# Substitutions in a nanobody directed at a PRC-barrel domain

A glutamate in a surface loop of the target, next in sequence to another glutamate, lay against the CDR2 loop of the starting nanobody. The rest of the site comprised several strands and an aspartate-bearing loop. The target was a PRC-barrel domain containing protein from Halobacteriales, possibly a single domain of it, and the binder was a 112-residue nanobody (VHH). All structures and binding effects described here were computed, not measured, and may be mistaken.

Target sequence: MASENTLTTSDEGKQVVTHDNEVVGQVVSVAEHSAEVNPDTDLSDTMMSKLGWSGHEETYRLEFNEIDAVVDDQVRLKSS

Starting nanobody sequence: EVQLVESGGGLVQAGGSLRLSCVASGIIDPRGLRAWYRQPPGNERDWVATIGRKRTYYADSVKGRFTVSRDNAKNTLYLQMNSLEPEDTATYYCWDNKNSIWGQGTLVTVSS

Computed backbone of the complex, before any changes:
């Protein structure tokens, strides 16, 4: 079985963290191949740029292929 | 030292309402205090509600019945719970992601 790099609705509410364990947002909805992430209120412009989160959107799409691991209460992103 | 204290839980009849509060002490920026979770007896902790950047988000099981809000001046997060059902019985926790801490929890018991 491939690693658990997919999400289901039971993963809504999990924190999204970078490879370096910085919390960047929260999963607020899950679709078939992606999730919507509500960004943390304090993210720096540098972090937003690294994540590709431009345009001051309410949520940003996280494709499941961007996920390194799903552990406990966290969704960890791959390194860029 | 940052601490979160939930309150407002108790025993309520089905169909009733409760308002939970989560007061944070020692927080400089209350915007990280934005989410409620709950843990039903003998089960895992489930997400309930989150204040996002522009709107609020709710788990499907509580949508339309619960309302999350925050008073930044009081460092307080609220959860208004209406039309309560026995399935809402749980210990309710607030979460502050800025400091990565949980509160101690407040028990809500909904009797049929």

Residues are numbered sequentially along each chain, not by an antibody scheme. Every substitution was in the binder, and each variant was built on and compared with the best design so far, initially the starting nanobody.

## 1. Y57H

Y57H in CDR2 was predicted to be very harmful and was not kept. Binder Tyr57 had rested against target Val28 and Glu58 and hydrogen-bonded to the glutamate. The variant could not be placed reliably on the target, so whether the shorter histidine could reach the same partners remained open.

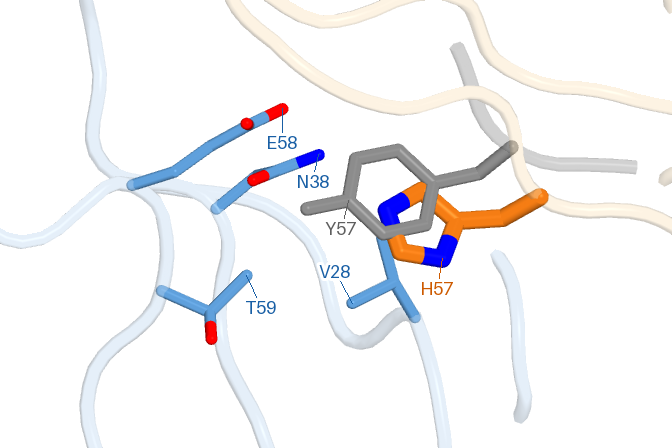
Y57H is shown near target Val28, Asn38, Glu58 and Thr59, with the old side chain gray, the new one orange and target residues blue. Each close-up shows one of several predicted models, with close polar atoms joined by dashes; the discussion ignores those that don't recur across predictions.

## 2. A35H/R53K/K54R/W95F

With A35H/R53K/K54R/W95F, predicted affinity fell sharply, and the set was discarded. In CDR2, Arg53 had lain against target Pro39 and bonded to the backbone of target Glu57, while Lys54 had made a backbone hydrogen bond to target Glu58. Binder Ala35 and Trp95 had only grazed target Gln26 and Gln15, respectively. The CDR2 exchanges preserved charge, but no dependable complex emerged, and the loss could not be assigned to any one substitution.

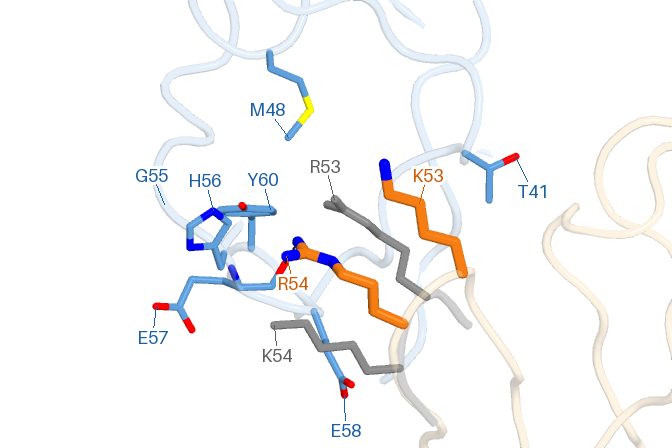
R53K and K54R are shown with target Thr41, His56, Glu57, Glu58 and Tyr60.

## 3. T50S

The predicted effect of T50S in CDR2 was strongly negative, so threonine stayed. Binder Thr50 had both hydrogen-bonded to target Gln26 and nestled against it. Serine retains the hydroxyl but lacks the methyl group, which suggested that the threonine's shape mattered as well as its polarity. The variant's own binding geometry was too uncertain to confirm this.

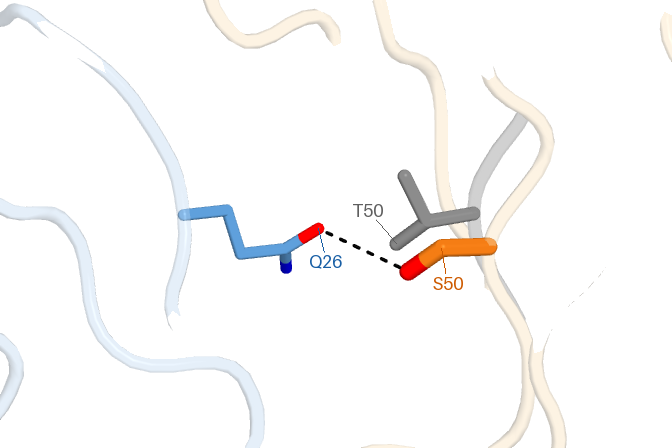
T50S is shown beside target Gln26.

## 4. R34D/R53T/W95F

R34D/R53T/W95F was computed to be unfavorable and was dropped. Arg34 in CDR1 had formed a salt bridge with target Asp40 and a hydrogen bond with target Asn38. Aspartate there might have been repelled, and threonine at binder position 53 might have been too short to reach the target backbone. Neither idea, nor any effect of the smaller ring at CDR3 position 95, could be checked without a reliable model of the complex.

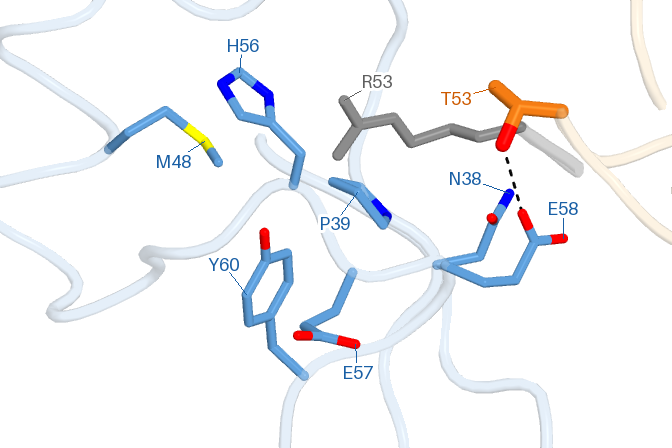
R53T is shown with target Asn38, Pro39, His56, Glu57 and Glu58.

## 5. L33I/I51V/Y57H/K98H

For L33I/I51V/Y57H/K98H, the modelled interaction got stronger, and this became the best design so far. Binder His57 reproduced the tyrosine's contacts with target Val28 and Glu58. In CDR3, His98 replaced the lysine's salt bridge to target Asp42 with a hydrogen bond. Binder Val51 brushed target Asn38, and Ile33, like the leucine before it, had no lasting contact.

Elsewhere, binder Arg53 gained a backbone hydrogen bond to target Glu58, while Arg34 lost its bond to target Asn38. Since Y57H alone had been computed to be very unfavorable, its effect apparently depended on the accompanying substitutions.

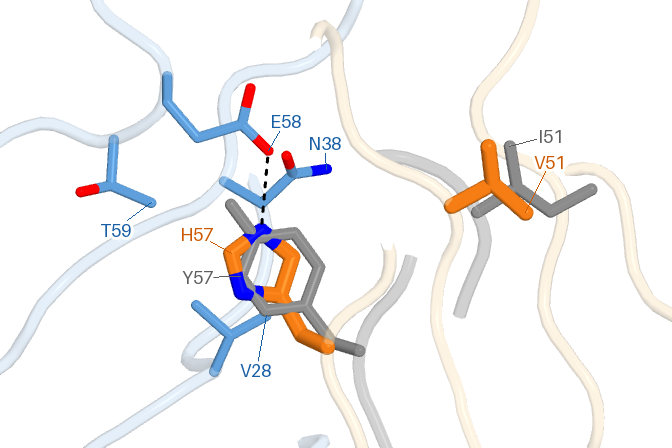
Y57H and I51V are shown near target Val28, Asn38, Glu58 and Thr59.

## 6. K54R

K54R in CDR2 was predicted to be helpful and was carried forward. Binder Arg54 kept the backbone hydrogen bond to target Glu58 and also lay against that residue, which the lysine had not done in the preceding design. The broader guanidinium group may have suited this acidic loop in that setting, although no salt bridge appeared. Binder His98 lost its close fit against target Asp42.

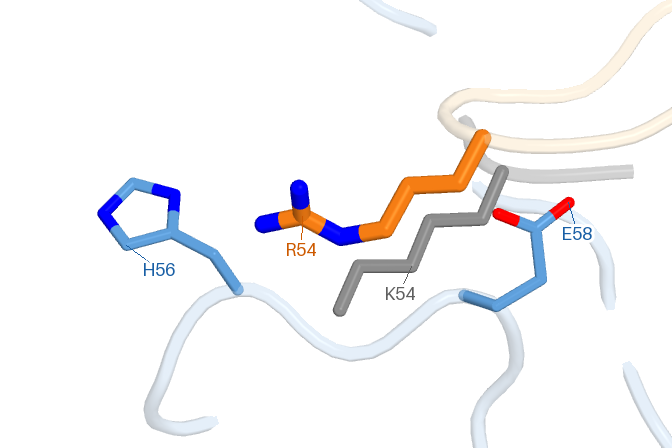
K54R is shown with target His56 and Glu58.

## 7. R31K/I33L/V51I/R54K

Predicted affinity dropped steeply with R31K/I33L/V51I/R54K, and none of it was retained. The set returned binder positions 33, 51 and 54 to their starting residues and changed Arg31 in CDR1, which had formed a salt bridge with target Asp42. Each exchange was chemically mild, yet no trustworthy placement on the target was obtained. Undoing the preceding gain at position 54 may have contributed.

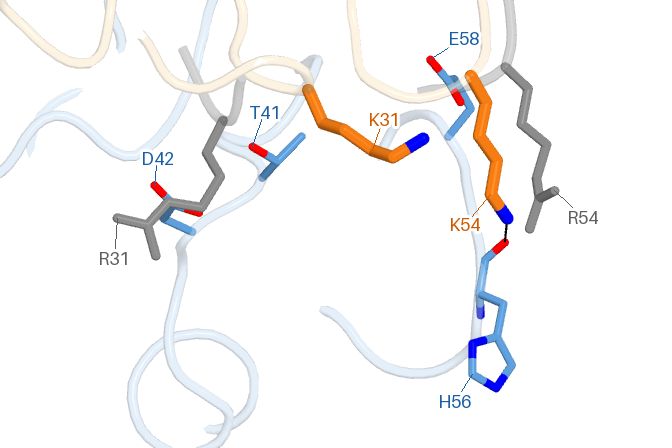
R54K and R31K are shown with target Thr41, Asp42, His56 and Glu58.

## 8. R55I

R55I in CDR2 had a negative predicted effect, so arginine was kept. Isoleucine still touched target Glu58 but lost the backbone hydrogen bond to it. Because isoleucine has the same backbone groups, its branched side chain may have shifted the loop, and it also removed a positive charge near the target's glutamates. Binder Arg31 lost its salt bridge to target Asp42, and contacts gained by binder Arg53 and His98 evidently did not compensate.

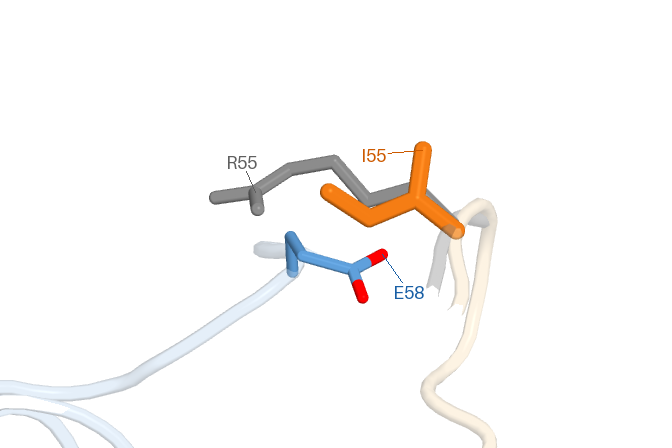
R55I is shown beside target Glu58.

## 9. G52E

G52E in CDR2 was computed to be highly unfavorable and was rejected. Binder Gly52 had made only glancing contact with target Asn38 and Glu58. A glutamate would add bulk in that space and bring a negative charge near another carboxylate. Crowding, repulsion or an altered loop shape were all plausible, but the complex was too poorly defined to distinguish them.

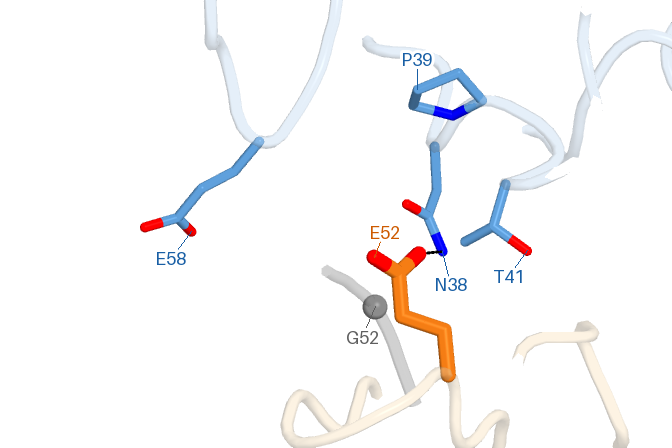
G52E is shown with target Asn38, Pro39, Thr41 and Glu58.

## 10. G32Q/R54K/R55Y/H57L

The modelled interaction became much weaker with G32Q/R54K/R55Y/H57L, which was set aside. Binder Arg54, Arg55 and His57 had all hydrogen-bonded to target Glu58, whereas Gly32 in CDR1 had no persistent partner. Leucine cannot make a side-chain hydrogen bond, and tyrosine lacks arginine's charge, so the grip on the glutamate may have suffered. No credible arrangement was found that could separate these effects.

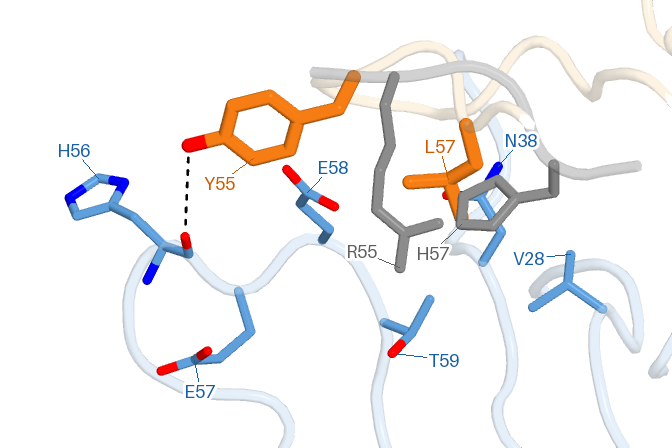
H57L and R55Y are shown near target Val28, His56, Glu57, Glu58 and Thr59.

## 11. R31K/I33N/R54T

R31K/I33N/R54T was predicted to be harmless but brought no clear gain, and the best design so far was unchanged. In CDR1, Asn33 formed new hydrogen bonds to target Asn38, Thr41 and the backbone of Pro39, while Lys31 lost the arginine's salt bridge to target Asp42. Binder Thr54 kept the backbone bond to target Glu58 and added a side-chain bond, so a positive charge was not indispensable there.

Elsewhere, binder Tyr37 lost its bond to the backbone of target Gly13, and binder Asp60 came close to the like-charged target Glu12. Gains and losses appeared to cancel.

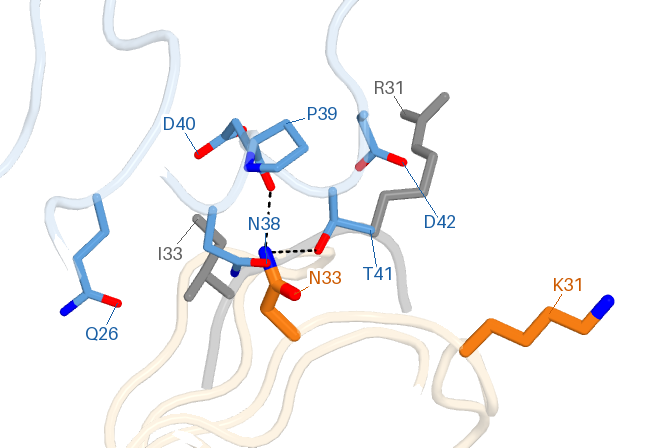
I33N and R31K are shown with target Asn38, Pro39, Asp40, Thr41 and Asp42.

## 12. H57Y

On H57Y, a return to the starting CDR2 residue, predicted affinity fell markedly, and histidine was retained. Tyrosine made the same contacts with target Val28 and Glu58, and the only loss was the contact between binder Arg53 and target His56. The contacts did not explain so large an effect. The preference at this position was the reverse of that in the starting nanobody.

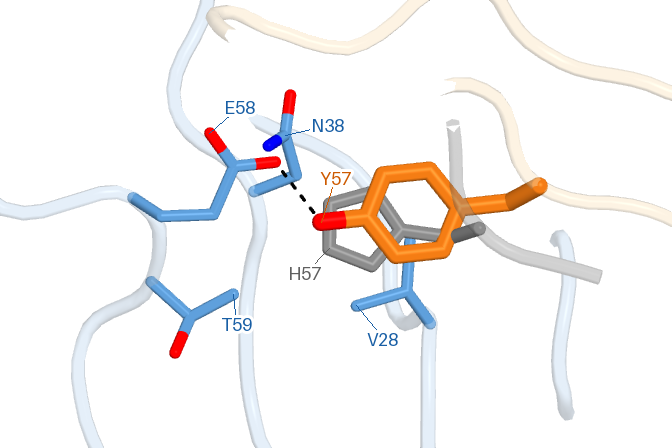
H57Y is shown near target Val28, Asn38, Glu58 and Thr59.

## 13. G32P/R34Y/R54K

G32P/R34Y/R54K was computed to be favorable and became the best design so far. Binder Lys54 preserved the contacts with target Glu58 and added a hydrogen bond to the backbone of target His56. In CDR1, Pro32 lightly touched target Thr41, and Tyr34 made no stable contact, which by this stage was also true of the arginine it replaced.

Binder Tyr37 settled against target Gly13, Thr50 reached target Val28, and Asn97 gained a backbone bond to target Gln15. Proline may have stiffened CDR1 in a useful shape, but no variant isolated its contribution.

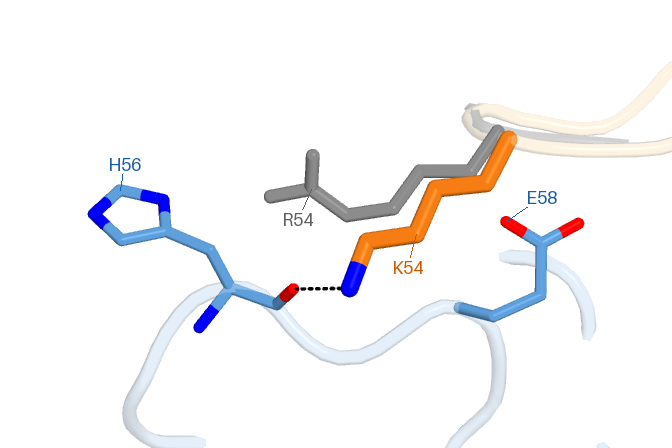
R54K is shown with target His56 and Glu58.

## 14. R31K/I33L/H57Y

The predicted effect of R31K/I33L/H57Y was negative, and the variant was not adopted. Binder Lys31 formed a salt bridge with target Asp42 in place of the arginine's backbone bond to target Thr41. Binder Leu33 lost the contact that isoleucine now made with target Asp40, while Tyr57 kept the histidine's partners and also reached target Thr59. The decline agreed with the result for H57Y alone, although the CDR1 substitutions could have shared in it.

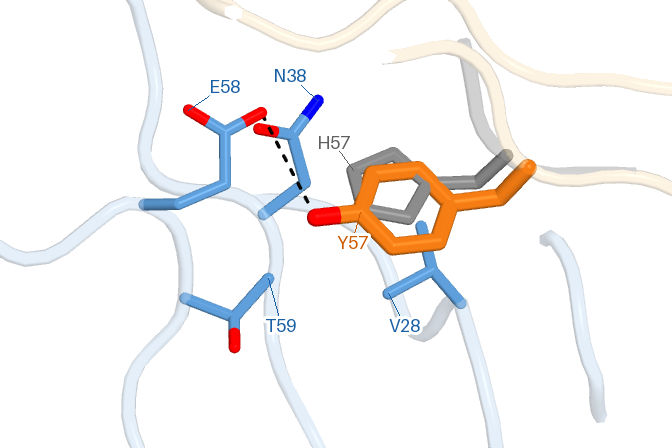
H57Y is shown with target Val28, Asn38, Glu58 and Thr59.

## 15. P32S/R53L/N97Y

P32S/R53L/N97Y was predicted to be severely harmful and was discarded. Asn97 in CDR3 had bonded to target Gln15 and the backbone of Gly25 while resting on Gln26, and Arg53 in CDR2 had bonded to target Glu57 and Glu58. Tyrosine may have been too large for the former site, leucine too nonpolar for the latter, and serine more flexible than the CDR1 proline. These remained conjectures because the binder's position was unresolved.

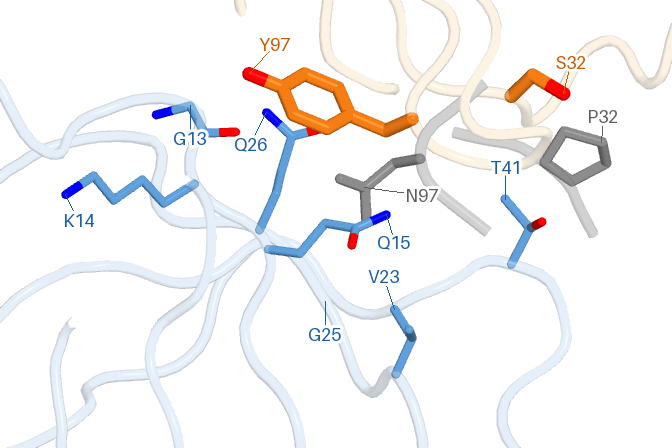
N97Y and P32S are shown with target Gln15, Val23, Gly25, Gln26 and Thr41.

## 16. T50F/K54R/R55N/S100Y

With T50F/K54R/R55N/S100Y, the modelled interaction weakened greatly, and the set was dropped. Binder Thr50 had fitted against target Gln26 and Val28, and Ser100 in CDR3 had hydrogen-bonded to target Gln15. Aromatic rings at these small polar positions may have crowded the strands, while R55N removed a charge beside target Glu58. No convincing complex was obtained, and the part played by K54R, earlier predicted to be helpful, was unknown.

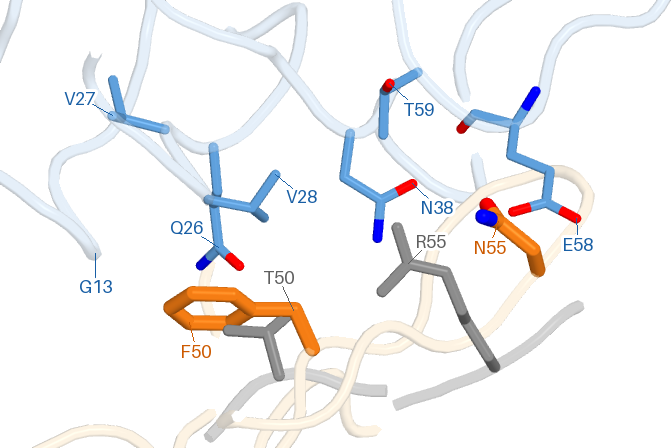
T50F and R55N are shown near target Gly13, Gln26, Val28, Asn38 and Glu58.

## 17. R31N/T50S/V51I/S100E

Predicted affinity fell with R31N/T50S/V51I/S100E, which was not carried forward. Binder Ser50 kept the hydrogen bond to target Gln26 but no longer fitted snugly against Gln26 or Val28, consistent with a role for the threonine methyl group. Binder Asn31 and Glu100 preserved the bonds to target Thr41 and Gln15, respectively, and Ile51 gained a backbone bond to target Asn38. The lost packing, or a less positive binder facing an acidic target, may have outweighed that gain.

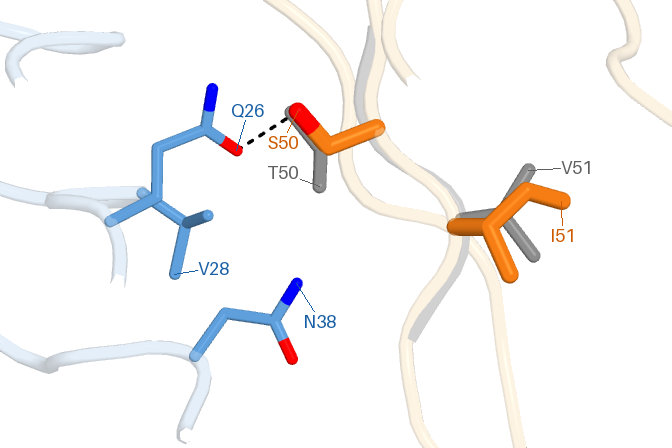
T50S and V51I are shown with target Gln26, Val28 and Asn38.

## 18. I33L/A35L/R53I/N97K

I33L/A35L/R53I/N97K was computed to be strongly unfavorable and was rejected. It altered the binder residues facing target Asp40 and Gln26 in CDR1, the glutamate loop in CDR2, and Gln15 and Gly25 in CDR3. The larger Leu35 and Lys97 may have competed for room near target Gln26, and Ile53 offered no side-chain hydrogen bond. The model gave no firm orientation, so the cause was undetermined.

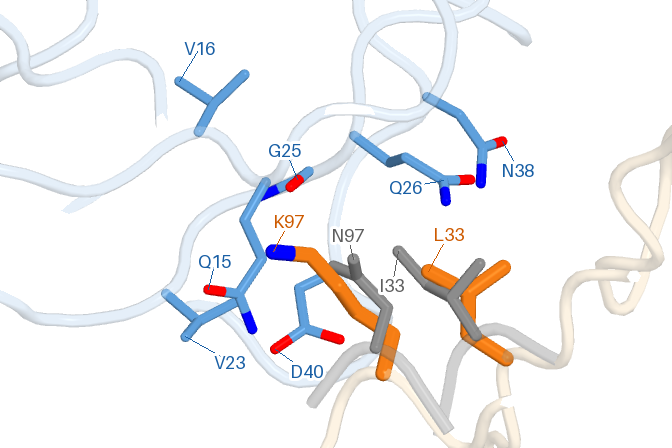
N97K and I33L are shown with the variant laid onto the earlier design's pose, near target Gln15, Gly25, Gln26, Asn38 and Asp40.

## The final design

The best design overall was variant 13, which differed from the start by G32P/L33I/R34Y/I51V/Y57H/K98H, with position 54 back at lysine. Its predicted affinity was far higher than that of the starting nanobody, and its interface was modelled with moderate confidence.

Final nanobody sequence: EVQLVESGGGLVQAGGSLRLSCVASGIIDPRPIYAWYRQPPGNERDWVATVGRKRTHYADSVKGRFTVSRDNAKNTLYLQMNSLEPEDTATYYCWDNHNSIWGQGTLVTVSS

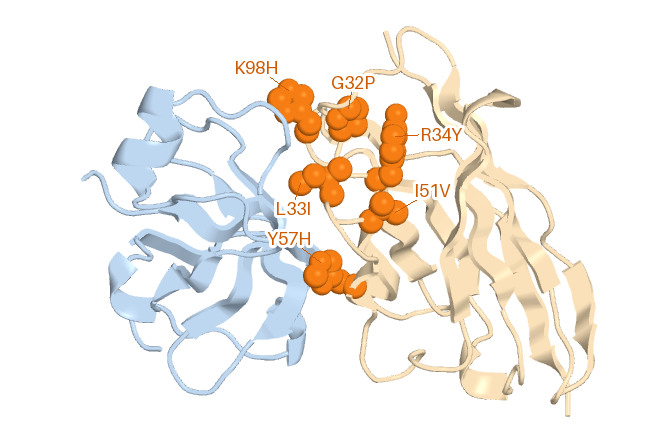
The whole final complex is shown with the target pale blue, the binder pale orange and the side chains that differ from the start as orange spheres.

## What the predictions favored at this site

The predictions favored a CDR2 loop wrapped around target Glu58, with backbone hydrogen bonds from binder positions 53 to 55 and a hydrogen-bonding ring at 57. Arginine was preferred to isoleucine at 55, and every variant replacing Arg53 lost predicted affinity, though always with other substitutions present. Position 54 accommodated lysine, arginine or threonine depending on its surroundings. At 57, histidine was favored in the later designs and tyrosine at the start.

Against the target strands, the models favored threonine at binder position 50, which supplied both a hydroxyl and close packing at Gln26 and Val28. Framework Tyr37 and Trp47, never varied, covered the area around target Gly13. Asn97 and Ser100 provided small polar partners for target Gln15. At the aspartate-bearing loop, binder Ile33 and His98 met Asp40 and the Arg31 backbone bonded to Thr41. The final interface had no salt bridges despite the acidic surface.

The predictions argued most directly against glutamate at binder position 52, serine at 50 and isoleucine at 55, and less directly against bulky residues at 35, 50, 97 and 100. They also gave reason to reassess even conservative substitutions whenever the rest of the binder changed.